The target is a helix-hairpin-helix domain-containing protein from Gammaproteobacteria.

Target sequence: VEDMRAKHQAENDRILTLFTSTLDIDDDFAGLLMEEGFSTLEDLAEQGIDDLADIEELTAEKAGELIMAARNICW

Starting minibinder: SLRLKRIINALYERLPALLLRMQQLRRQIRAAEDLRDATGSGGVVAELSRRIAGLKSELASAKAASRSVRAQLKTNEAADDSD

Modelled complex:
Amino acid sequence: VEDMRAKHQAENDRILTLFTSTLDIDDDFAGLLMEEGFSTLEDLAEQGIDDLADIEELTAEKAGELIMAARNICW
Amino acid sequence: SLRLKRIINALYERLPALLLRMQQLRRQIRAAEDLRDATGSGGVVAELSRRIAGLKSELASAKAASRSVRAQLKTNEAADDSD
């Protein structure tokens, strides 16, 4: 139990740090991206704005900013 | 209790697999959408549109499953923490 919980927390912490440090977003929003299954900047860079439209707290403008920020780093 | 800890452990094992599948599905959807946008054949467009719809259905199911796993973790961890 503790090993699996600790592994999950370490992975989450790593991904949270990646997203918040590179995309200029807060922890809450980084968590939403992780709940959607995003774990790398490349995952976000591959998306279109329509693909992120299912995230209720995300406007098309914000989605575009996020995707372009990820692409600028990855591409 | 030991039973609760085993349930929690199984849920933590399942969650990363679901999240990985979600991103694999997103990649397949995107690749199919890109190919559809590049093709001029109406028959290929129809086939790709059907494949995309199926992939989106699988994504919705995986997303619901991941949401369910997170809810079960919250419940079981609260029960385990009851003192």

All structures and changes in binding described here are computed predictions, unconfirmed by measurement.

## Candidate 1

Q: How does E13Y+R26N+R30E, in the binder's first helix, compare with the starting design?

A: It ranks far lower, so the start remains the incumbent, the best design so far. In the start, binder E13 lies against target M4, and R30 sits near the like-charged target R71. Binder R26 touches target F38 and holds target E36 by a salt bridge and a backbone hydrogen bond. The candidate has no reliable pose, but losing that arginine is a plausible cost.

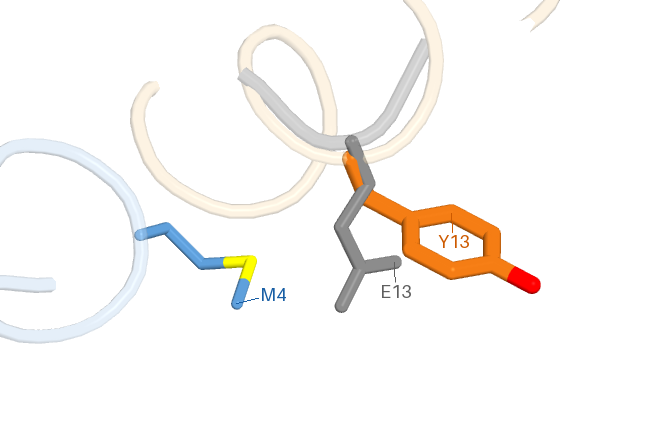
E13Y near target M4, overlaid on the earlier pose, with the old side chain gray, the new one orange and target residues blue. Here and below, any dashes link polar atoms that lie close in one sampled model; the text counts only contacts that most of the models share.

## Candidate 2

Q: What does L19F+R30L do in the same helix?

A: It comes out behind in the prediction. Binder L19 rests on target G37, where a phenyl ring may fit poorly, and R30L removes a charge. With the binding position uncertain, neither replacement can be singled out.

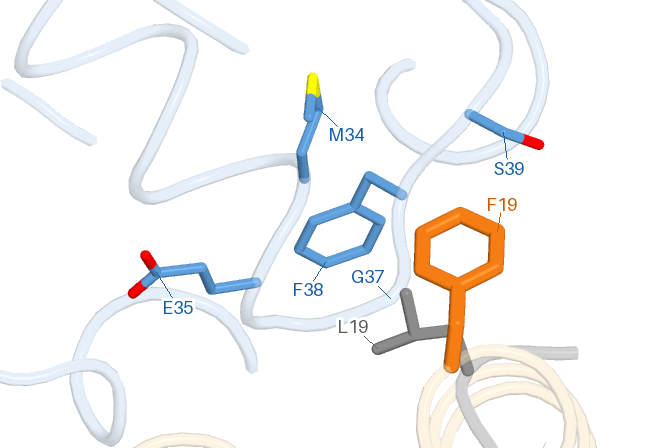
L19F with target M34, E35, G37, F38 and S39.

## Candidate 3

Q: What comes of L25V+K63R, one replacement in each helix?

A: The pair is predicted to improve binding and becomes the incumbent. Binder position 25 has no lasting target contact either way. R63 keeps the lysine's salt bridge to target E36 and also lies against it, while binder R26 gains packing and R67 a salt bridge there. Arginine's broad, flat tip may enclose this glutamate better, though L25V could contribute indirectly.

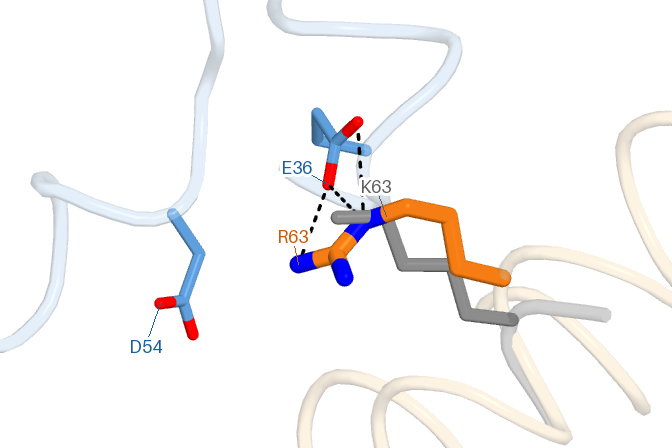
K63R with target E36 and D54.

## Candidate 4

Q: How does I29Q+L59V+R70H fare?

A: The calculation strongly disfavors it. In the incumbent, binder I29 grazes target D51, L59 makes no regular target contact, and R70 leans on target E35. No trustworthy pose emerges, so contacts cannot explain the drop.

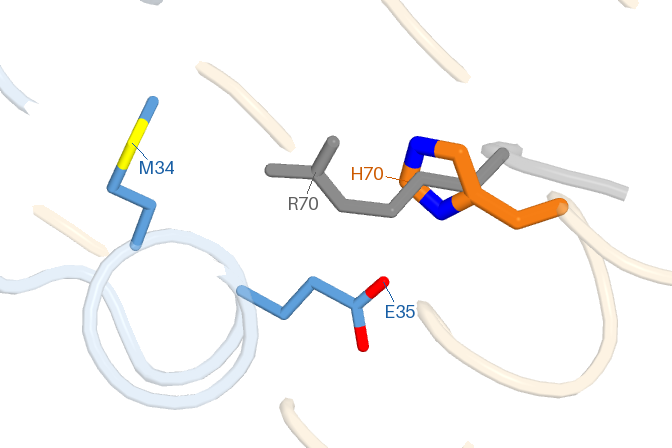
R70H with target M34 and E35.

## Candidate 5

Q: Where does Y12R+L59Y+R67K rank?

A: It ranks far lower. Binder Y12 lies across target M4, R5 and H8, and R67 pairs with target E36. Trading the ring for a positive charge beside target R5 may be costly, but the pose is unresolved and L59Y and R67K are also in play.

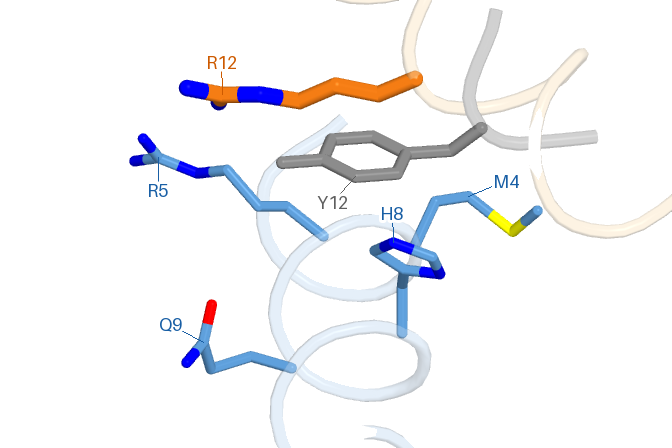
Y12R with target M4, R5, H8 and Q9.

## Candidate 6

Q: What happens with R70E+E77N in the second helix?

A: It is predicted to impair binding. Binder position 70 leaves target E35 and only brushes target H8. N77 still touches target R5, but a hydrogen bond replaces the salt bridge. Both replacements give up charge complementarity, which probably matters.

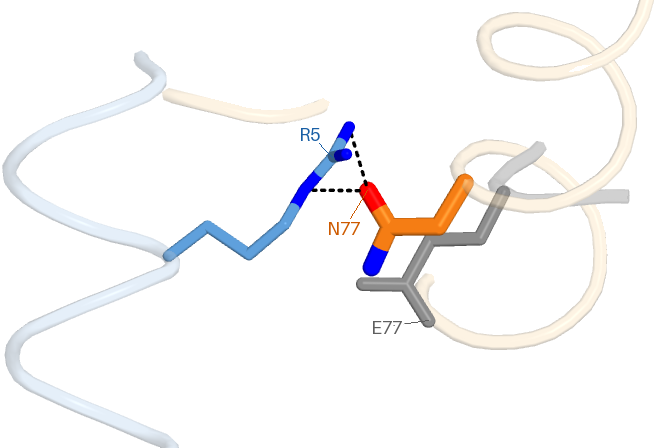
E77N with target R5.

## Candidate 7

Q: How is R26E+E33M+R63Y judged?

A: It comes out far behind in the prediction. E33M removes a negative charge near target D51, but the other two replacements remove arginines that bridge to target E36, and one substitutes an acid. Repulsion is a likely cause, though there is no dependable pose to confirm it.

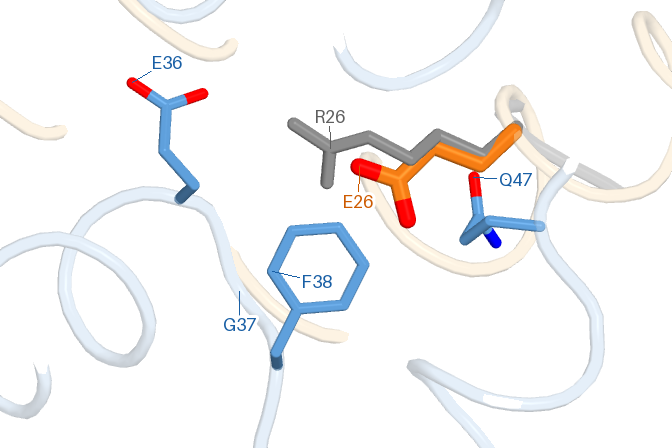
R26E, overlaid on the earlier pose, with target E36, G37, F38 and Q47.

## Candidate 8

Q: What about E33K+S41D, in the first helix and the loop?

A: The calculation strongly favors it, and it becomes the incumbent. Binder E33 faced the like charge of target D51, whereas K33 bridges to both target D50 and D51. Binder R30 also gains a bridge to target D50. Loop position 41 has no steady contact before or after, so turning repulsion into attraction is the likelier explanation.

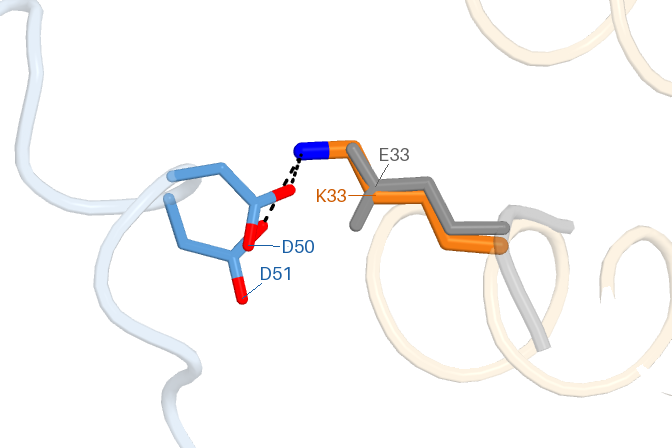
E33K with target D50 and D51.

## Candidate 9

Q: How does P16H+Q23R+G54S compare?

A: It ranks higher, and all three replacements are carried forward. Binder Q23 touched target G37, F38 and D43; R23 concentrates on D43 and adds a salt bridge. Binder D81 also picks up target R5. Positions 16 and 54 make no sustained contact, but replacing proline and glycine could steady the binder's helices, so the credit cannot be divided.

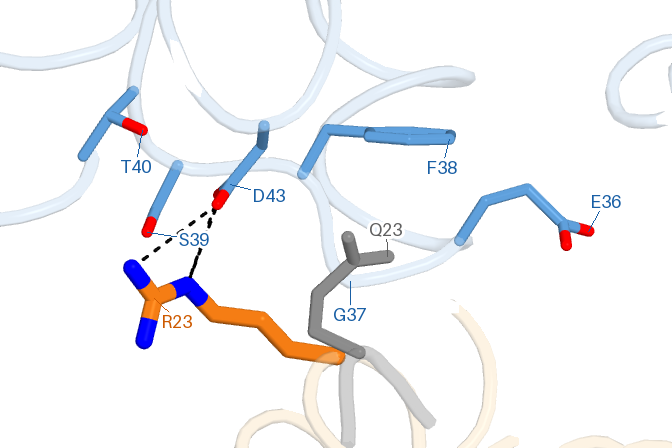
Q23R with target E36, G37, F38, S39, T40 and D43.

## Candidate 10

Q: What is the effect of E13N+R30K?

A: It is predicted to be damaging. Binder N13 sheds a like-charge approach to target E2 and touches target M4. However, K30 merely lies against target E46, where R30 bridged to target D50 and D51, and binder D81 loses target R5. Arginine's reach may matter here as well as its charge.

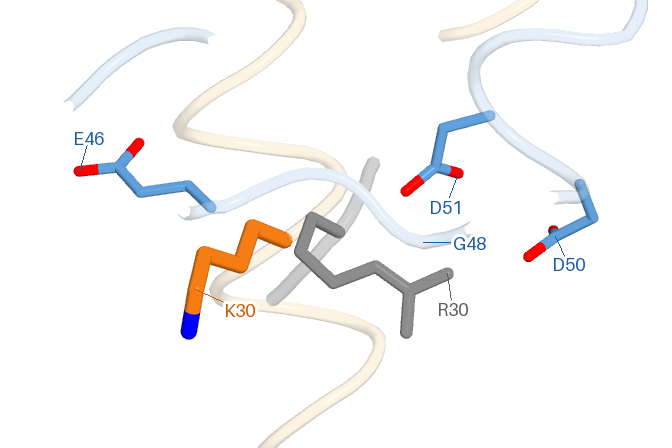
R30K with target E46, G48, D50 and D51.

## Candidate 11

Q: How does E13Y+R63V do?

A: It ranks lower. Binder Y13 settles on target M4, but V63 hardly reaches target E36 and cannot form a salt bridge. Binder N9 also loses its hydrogen bond to the target E2 backbone, and L19 leaves target G37. Any benefit from the tyrosine seems insufficient to cover these losses.

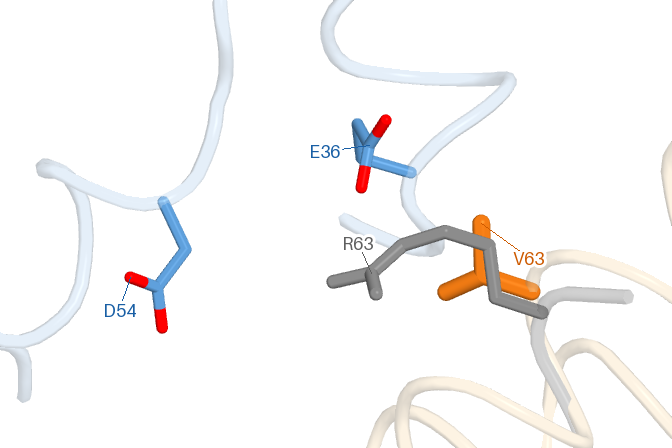
R63V with target E36 and D54.

## Candidate 12

Q: Where does K33Q+E77D land?

A: It lands far behind in the prediction. Neutral binder Q33 only skims target D51, losing both salt bridges, and R30 lets go of target D50. The shorter D77 keeps its bridge to target R5, though not its packing. This points mainly to the missing positive charge at 33.

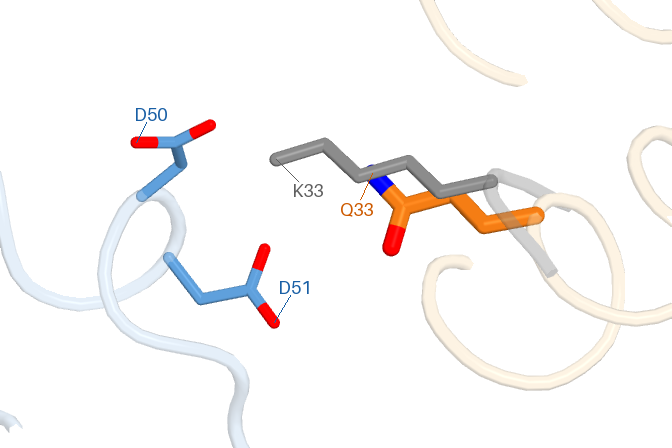
K33Q with target D50 and D51.

## Candidate 13

Q: What does R23Q+S66Y bring?

A: It is strongly disfavored by the calculation. Binder Q23 hydrogen-bonds to target S39 and the G37 backbone but gives up the salt bridge to target D43. Y66 presses on target E35, which serine scarcely reached, and binder L19 shifts from target G37 to E35. The lost bridge, or a rearrangement around the bulky ring, may outweigh the new contacts.

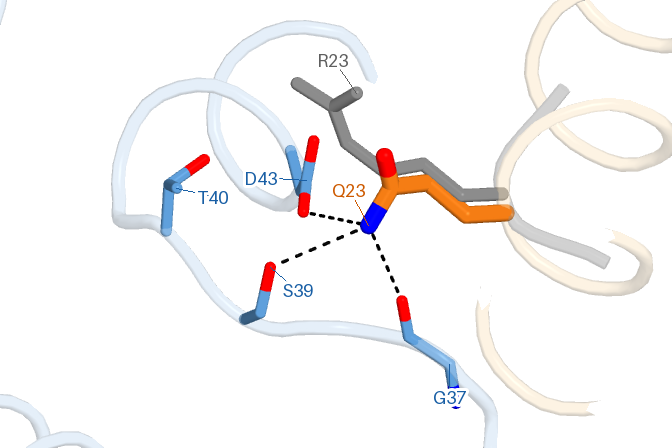
R23Q with target G37, S39, T40 and D43.

## Candidate 14

Q: What is the verdict on D41S+R67K?

A: It is predicted to be tolerated, ranking about level, and the incumbent stays. Binder K67 loses the salt bridge to target E36, which therefore looks dispensable. Restoring serine at 41 adds no contact, and the unchanged rank supports E33K as the source of candidate 8's gain.

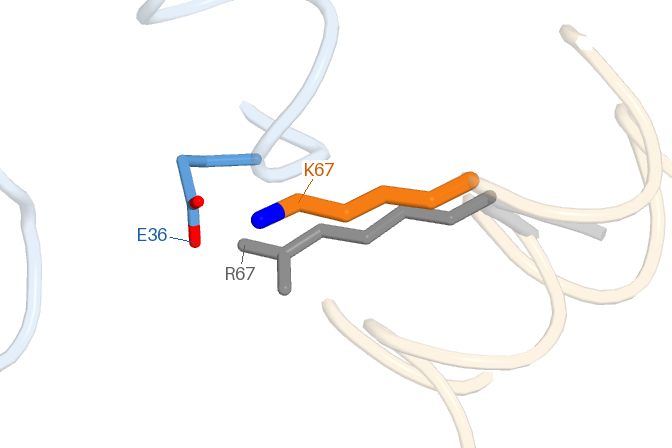
R67K with target E36.

## Candidate 15

Q: How does L2Y+R63M perform?

A: It is predicted to impair binding. Binder Y2 loses the leucine's contact with target V1, and L19 leaves target G37. M63 is long but uncharged and makes only glancing contact with target E36. Together with the valine result, this suggests that position 63 needs its charge.

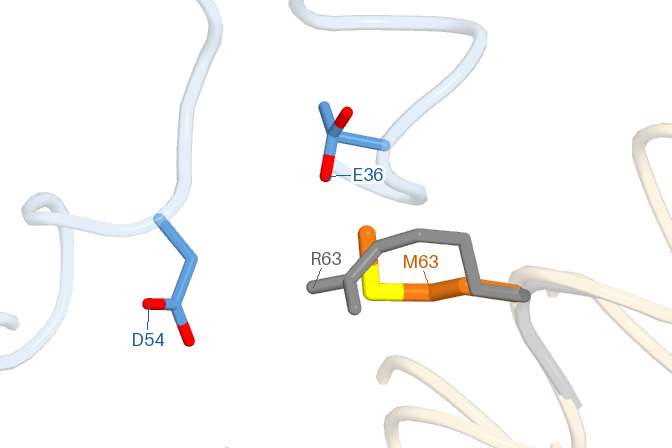
R63M with target E36 and D54.

## Candidate 16

Q: What follows from N9E+R23E?

A: The pair ranks far lower. Binder E9 touches target V1 and M4 but loses the asparagine's hydrogen bonds to the backbone of target E2 and M4. E23 turns the salt bridge with target D43 into a meeting of like charges. Either could hurt.

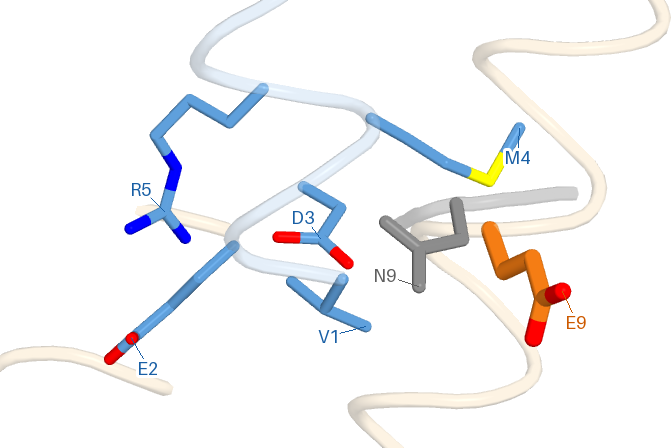
N9E with target V1, E2, D3, M4 and R5.

## Candidate 17

Q: How do the two histidines of M22H+R27H fare?

A: The calculation disfavors them. Binder H22 keeps contact with target E36 and adds a backbone hydrogen bond, but R63 loses its packing there and R67 its bridge. H27 hydrogen-bonds to target E46 where arginine formed a salt bridge. Mostly neutral histidine seems a poor substitute for a full charge.

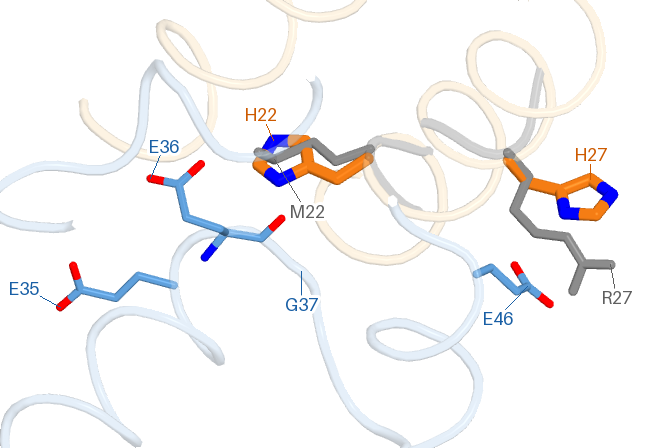
M22H+R27H with target E35, E36, G37 and E46.

## Candidate 18

Q: What is the result of N9D+R26L+E77W?

A: It is predicted to be severely damaging. Binder D9, L26 and W77 still touch target M4, F38 and R5, respectively. However, position 9 loses its backbone hydrogen bonds, 26 its bonds to target E36, and 77 its salt bridge. Packing alone apparently cannot replace these polar interactions.

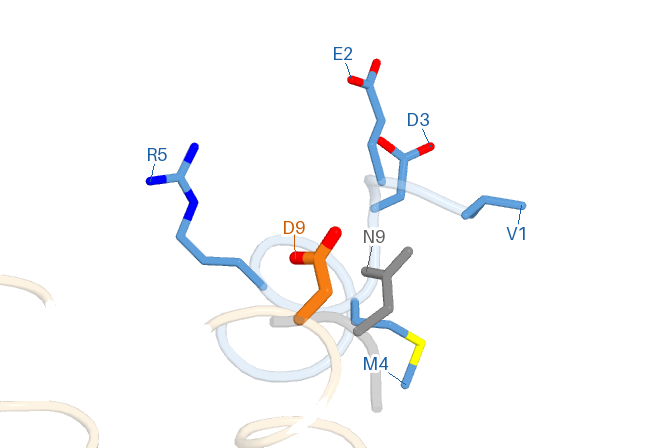
N9D with target V1, E2, D3, M4 and R5.

## What the target wants

The best design is candidate 9, which carries P16H+Q23R+L25V+E33K+S41D+G54S+K63R. It ranks far higher than the start and has a confidently predicted interface.

Final sequence: SLRLKRIINALYERLHALLLRMRQVRRQIRAAKDLRDATGDGGVVAELSRRIASLKSELASARAASRSVRAQLKTNEAADDSD

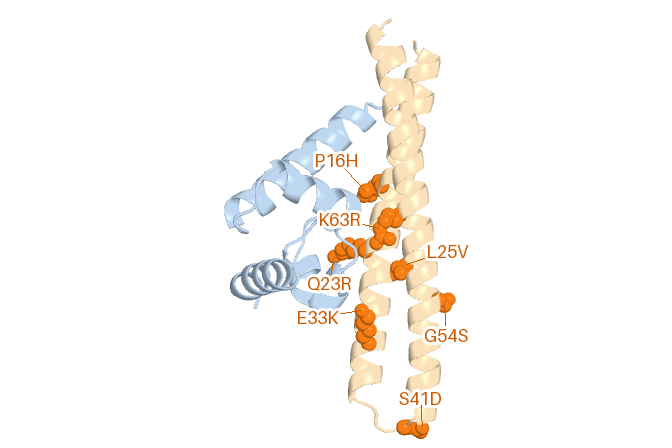
The final complex, with the target pale blue, the binder pale orange and side chains that differ from the start as orange spheres.

Because every candidate combines replacements, preferences at single positions are inferences. The predictions chiefly favor long, positive side chains facing the target's acids: binder K33 and R30 at target D50 and D51, R23 at D43, R27 at E46, and R26 and R63 at E36. Near the target's N-terminus, they favor keeping binder E77 opposite target R5, the Y12 ring across target M4, R5 and H8, and the N9 amide for backbone hydrogen bonds. Binder L19 and R70 also appear worth keeping, while positions 41 and 67 seem more forgiving.

The predictions disfavor placing acids opposite the target's acidic patches, and exchanging the main salt bridges for neutral hydrogen bonds or hydrophobic packing.